Q: What chemical problem does this site on the 5-fold beta-flower protein from Flavobacteriaceae pose?

A: A binder must cover leucines and aromatic rings while satisfying the polar loops around them. A computed assessment of modelled structures, not a measurement, lies behind every pose and effect described here.

Q: The target sequence is: MKTLKTKMDAILKNSNGQELLFLNQDDITNSSGQKLGYFIENNLYNVSNQKIGYFEKNEIFNNQGQVLGTVKNCDLLNANNQVIMQVDGKSEIDKIKIGTTFFYFLQ

The starting minibinder is: PPATEAEKEFIQIDLYIFIRSKYIAGLKDAEEKAYAERDKILKENPGLDKEEFNRVFLRLLARAKAKA

Computed backbone of the complex, before any changes:
Amino acid sequence: MKTLKTKMDAILKNSNGQELLFLNQDDITNSSGQKLGYFIENNLYNVSNQKIGYFEKNEIFNNQGQVLGTVKNCDLLNANNQVIMQVDGKSEIDKIKIGTTFFYFLQ
Amino acid sequence: PPATEAEKEFIQIDLYIFIRSKYIAGLKDAEEKAYAERDKILKENPGLDKEEFNRVFLRLLARAKAKA
């Protein structure tokens, strides 16, 4: 049923459908393909190799353990359960990964 | 031809992502890189109004710095 997937494993979109952040395997890029950061398992790192945040299950955290948001279906929600962005991904984990990047590279 | 509002919006968001990524990485030359990227965008996009774009750029730079 599934066809060959696109180049990206996940894409972060705004309400206008503009594609803003991209996941390929564990690498995070902008629209120009510049690397902005990466994941090792559930942990997000910047290009200086510093951990800047993480996720567990469908929840997104800062390094202080505060919940910043969640991913449900294709929606990224803030801590007040408001939909703020759309996430498109090949798996639930890929959607959570690209959703995590919003709080660090776009907000 | 003058840039459309949609083109300007995308360029500004993409610029913010670039600047923010440099500051969140703690790069000491993040501001220098931000100004260089502004100049590159202006060169590549002659439909942008330079004074208008610079005013937006300064707001995006301040926002990216404040979150560092």

What does the binder mutation Lys67→Glu do?

A: Lys67, in helix 3, rests against the target's Gln107. The variant ranks far lower than the start and has no reliable pose. Gln107 ends the target chain, so its terminal carboxylate may favor a positive neighbor.

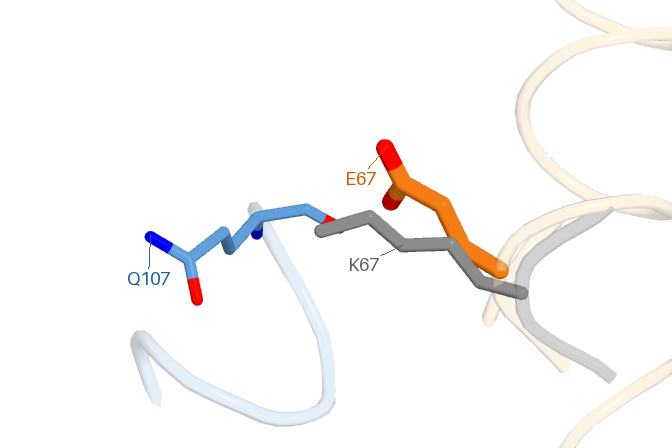
Lys67→Glu overlaid on the earlier pose near Gln107, with the old side chain gray, the new one orange and target residues blue. Dashes in these pictures mark polar contacts in a single prediction; only those that persist from model to model count as bonds in the text.

Q: What about Ile24→Tyr?

A: Ile24, in helix 1, nestles against the target's Ile52, Tyr104 and Phe105, and its backbone hydrogen-bonds to Asn46. The mutation is predicted to be very harmful. No dependable pose emerges, perhaps because the ring fits this hydrophobic patch poorly.

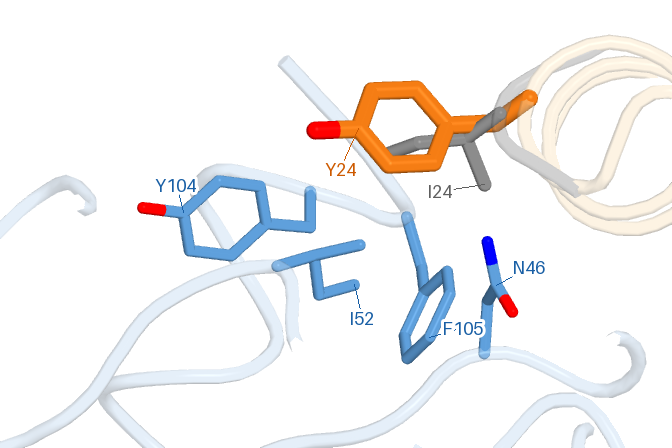
Ile24→Tyr with the target's Asn46, Ile52, Tyr104 and Phe105.

Q: And Lys67→His, beside the target's Gln107?

A: It scores far below the running best. Histidine only grazes Gln107, and the binder's Phe10 loses the target's Gln18. Lysine's reach and charge may both matter.

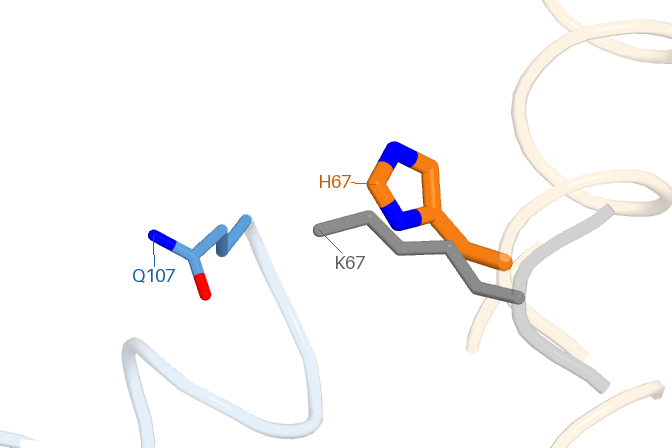
Lys67→His beside the target's Gln107.

Q: How does Glu9→Asp fare?

A: Glu9, in helix 1, brushes the target's Asn16 and Gln18. The variant ranks lower. Aspartate keeps only the faint Gln18 contact, probably being too short to reach Asn16.

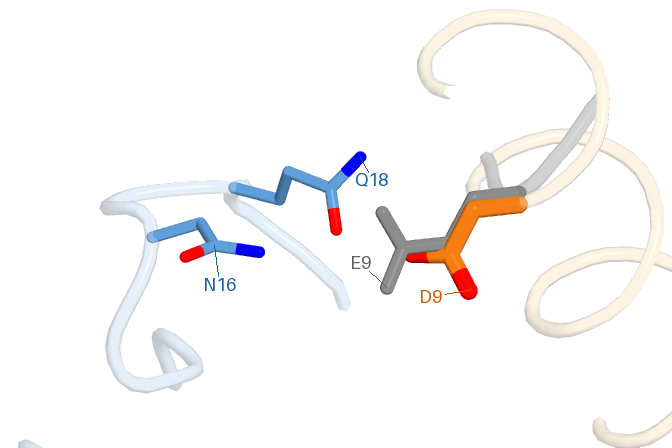
Glu9→Asp near the target's Asn16 and Gln18.

Q: What comes of Ile13→Val?

A: Ile13, in helix 1, leans on the target's Leu20. Valine is predicted to be harmful. It still meets Leu20, and the binder's Phe10 gains the target's Ser31, so the contacts do not explain the drop.

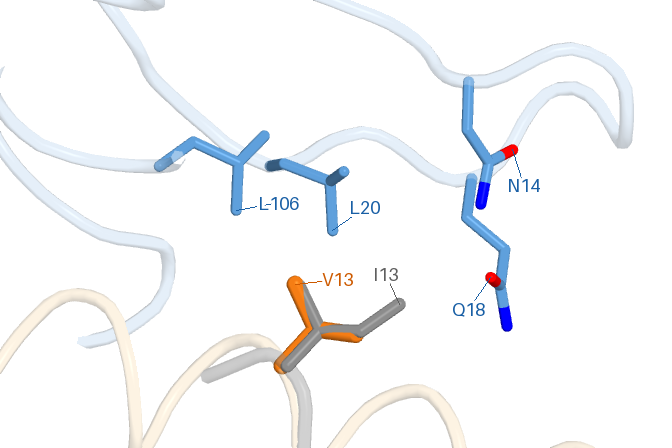
Ile13→Val among the target's Asn14, Gln18, Leu20 and Leu106.

Q: And Arg20→Leu?

A: The binder's Arg20, in helix 1, lies against the target's Phe105 and hydrogen-bonds to the Tyr104 backbone. Leucine scores far below the running best, leaving the pose uncertain. It cannot supply that side-chain hydrogen bond, which is the likely problem.

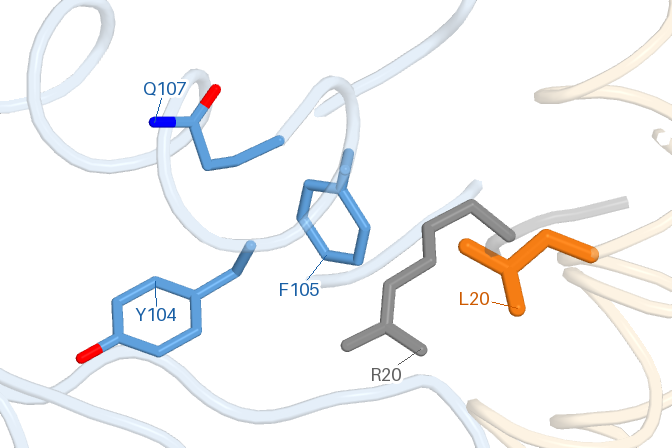
Arg20→Leu with the target's Tyr104, Phe105 and Gln107.

Q: What if the lysine against the target's Gln107 changes by Lys67→Thr?

A: The design ranks far lower, with no trustworthy placement. Glutamate, histidine and threonine all lack a long, positively charged arm, which suggests that is what this position needs.

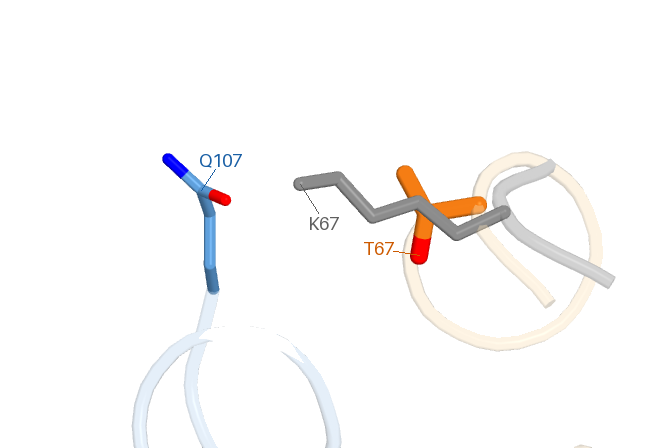
Lys67→Thr beside the target's Gln107.

Q: What does Ile24→Ala do at the target's Ile52, Tyr104 and Phe105?

A: It is predicted to be very harmful, and the binder finds no convincing pose. A methyl group probably leaves unfilled the patch that isoleucine covers.

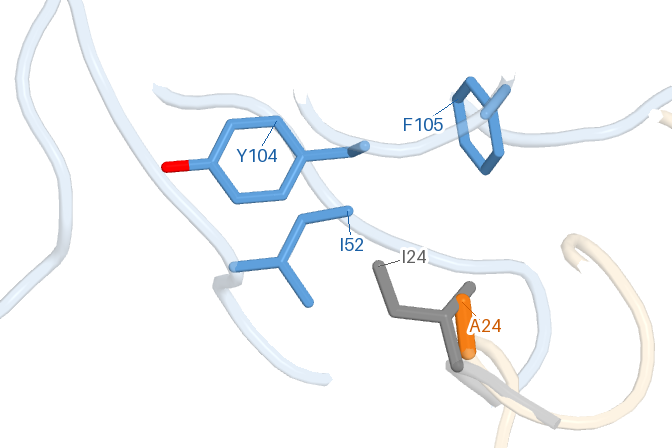
Ile24→Ala overlaid on the earlier pose, with the target's Ile52, Tyr104 and Phe105.

Q: And Glu9→Tyr, where glutamate skims the target's Asn16 and Gln18?

A: Tyrosine scores far below the running best and gives no reliable pose. These loop amides may prefer a flexible hydrogen-bond acceptor to a bulky ring.

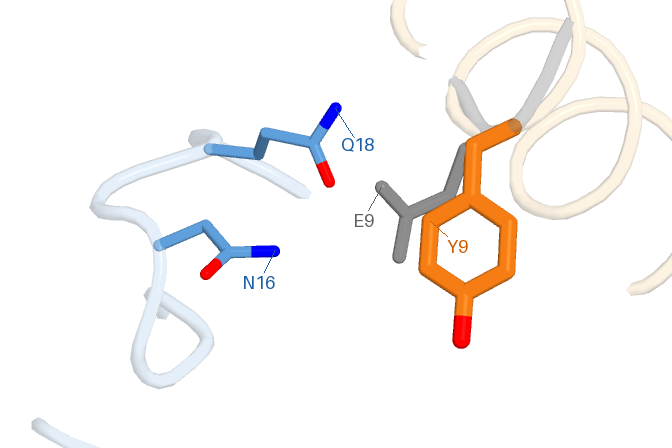
Glu9→Tyr overlaid on the earlier pose, near the target's Asn16 and Gln18.

Q: How does Arg63→Lys fare?

A: Arg63, in helix 3, hydrogen-bonds to the backbone of the target's Leu106. The variant ranks higher and becomes the running best. Lysine keeps the charge but makes no lasting target contact, so the gain has no evident source at this position.

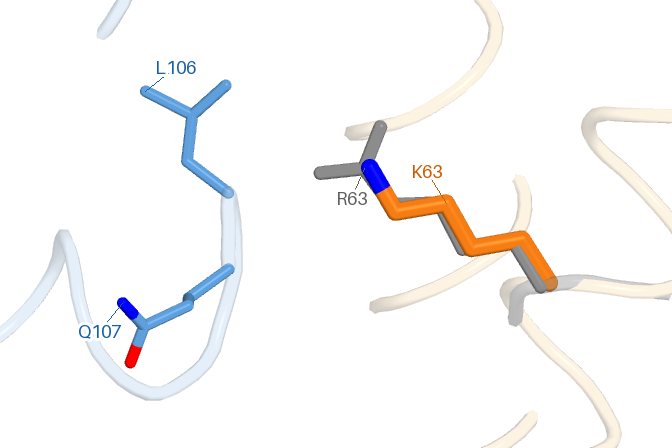
Arg63→Lys near the target's Leu106 and Gln107.

Q: With Lys63 carried forward, what about Glu9→Ala?

A: In this design, Glu9 hydrogen-bonds to the target's Asn16. Alanine is predicted to be very harmful, and the pose becomes doubtful. Together with aspartate and tyrosine, this suggests a need for both glutamate's length and its carboxylate.

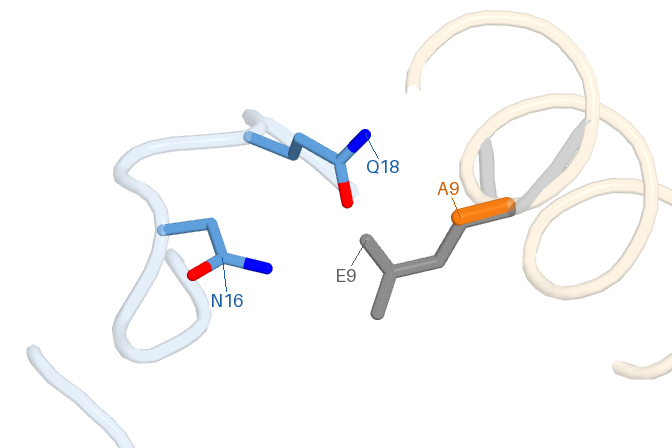
Glu9→Ala overlaid on the earlier pose, near the target's Asn16 and Gln18.

Q: And Ile24→Val, against the target's Ile52, Tyr104 and Phe105?

A: It ranks far lower. Valine retains Ile52, Phe105 and the backbone bond to Asn46 but loses Tyr104, while the binder's Ala25 no longer rests on Asn46. With larger and smaller replacements all faring badly, the patch seems closely matched to isoleucine.

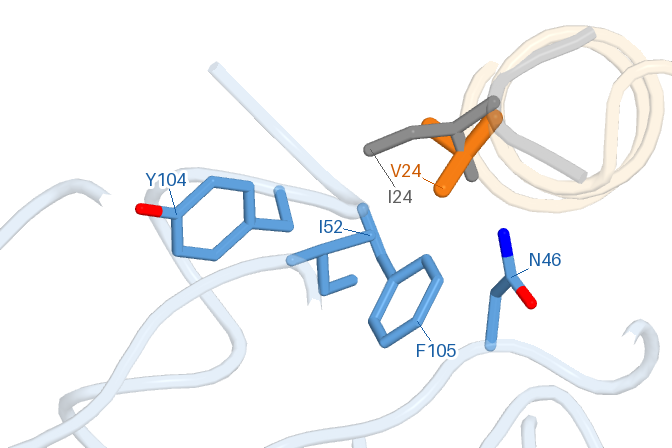
Ile24→Val with the target's Asn46, Ile52, Tyr104 and Phe105.

Q: What happens with Ile13→Ala, at the contact with the target's Leu20?

A: It scores above the running best and takes its place. Alanine still touches Leu20, and the binder's Glu9 gains a hydrogen bond to the target's Asn14. Since valine ranks lower in the earlier design, size alone is no explanation. Alanine may suit the helix better than either beta-branched residue.

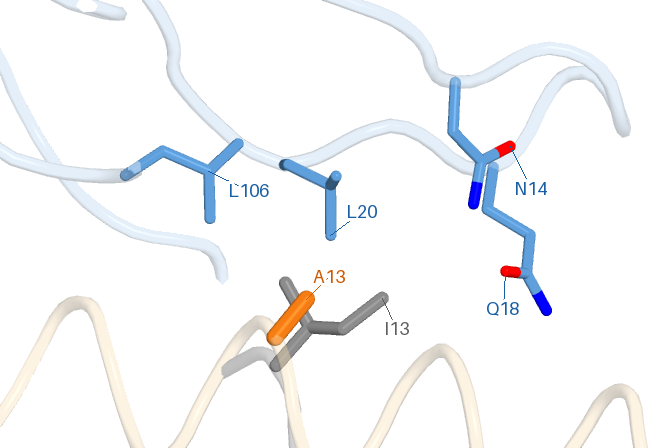
Ile13→Ala among the target's Asn14, Gln18, Leu20 and Leu106.

Q: With Ala13 kept too, what does Ala25→Gly do?

A: Ala25, in helix 1, hydrogen-bonds through its backbone to the target's Ser48. Glycine is predicted to be harmless but brings no gain, so alanine stays. The bond persists, as it needs no side chain.

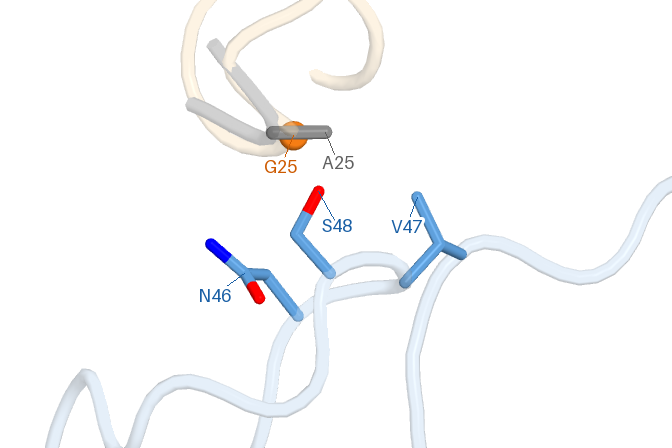
Ala25→Gly beside the target's Asn46, Val47 and Ser48.

Q: And Ala25→Ser, at that same bond to Ser48?

A: It ranks about level, and the running best is unchanged. The backbone bond remains, and the hydroxyl appears to add nothing.

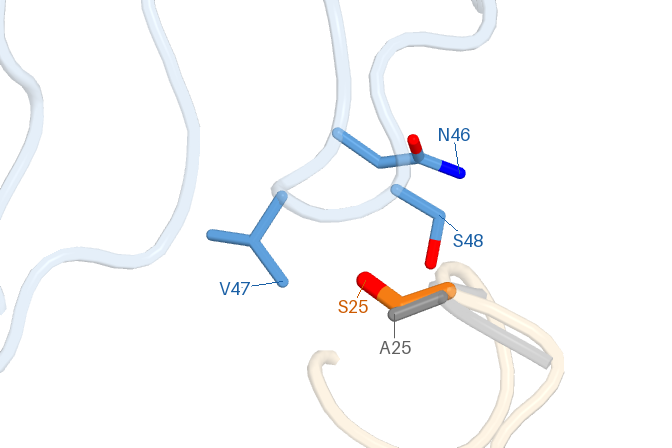
Ala25→Ser beside the target's Asn46, Val47 and Ser48.

Q: What comes of Lys63→Tyr?

A: In the running best, Lys63 only grazes the target's Leu106 and Gln107. Tyrosine scores far below it. The ring's new hydrogen bond is to the target's Asp26, outside the usual site, which hints at a shifted pose. Losing the positive charge shared by arginine and lysine may contribute.

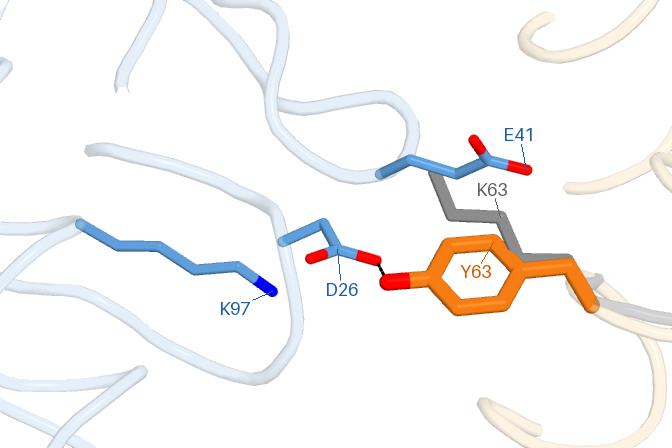
Lys63→Tyr with the old binder overlaid on the new pose, near the target's Asp26, Glu41 and Lys97.

Q: How does Ser21→Ala fare?

A: The binder's Ser21, in helix 1, sits against the target's Leu36 and Phe105. The step is predicted to be helpful and gives a new running best. Alanine keeps both contacts, and probably benefits from placing no hydroxyl against these nonpolar side chains.

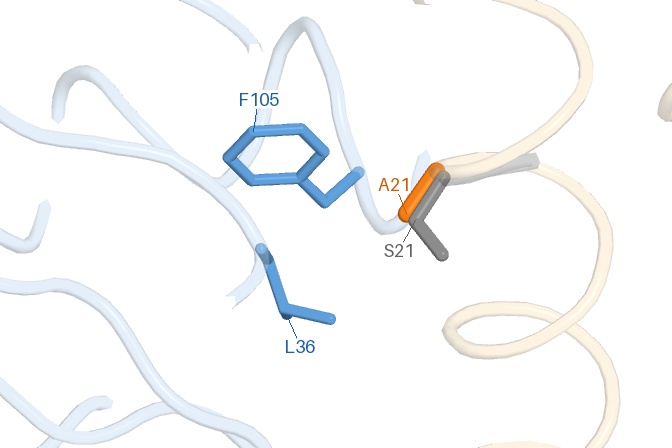
Ser21→Ala against the target's Leu36 and Phe105.

Q: Which design is best overall?

A: The one with Arg63→Lys + Ile13→Ala + Ser21→Ala, which ranks far higher than the start and has a confidently predicted interface.

Its sequence is: PPATEAEKEFIQADLYIFIRAKYIAGLKDAEEKAYAERDKILKENPGLDKEEFNRVFLRLLAKAKAKA

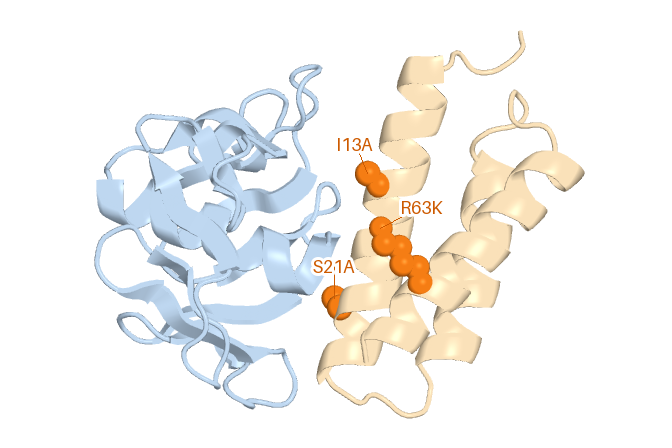
The final complex, with the target pale blue, the binder pale orange and the side chains that differ from the start as orange spheres.

Q: What does this target want from a binder?

A: The predictions favor a helix with a closely fitted nonpolar face. The binder's Ile24 covers the target's Ile52, Tyr104 and Phe105, while alanines at 13 and 21 meet Leu20 and the Leu36–Phe105 patch. The binder's Ile17 lies against the target's Leu20, Leu21, Phe105 and Leu106. It is untested, as are the contacts of Phe10, Asp14, Tyr16 and Phe18.

Around that core, the predictions favor long, charged binder side chains: Glu9 for the target's Asn16, Arg20 for the Tyr104 backbone, Lys67 for Gln107, and lysine at 63 despite its scant contact. Position 25 bonds through its backbone and accepts alanine, glycine or serine. They argue against resizing Ile24, shortening Glu9, putting valine at 13 or tyrosine at 9 or 63, and removing the positive charge at 20 or 67.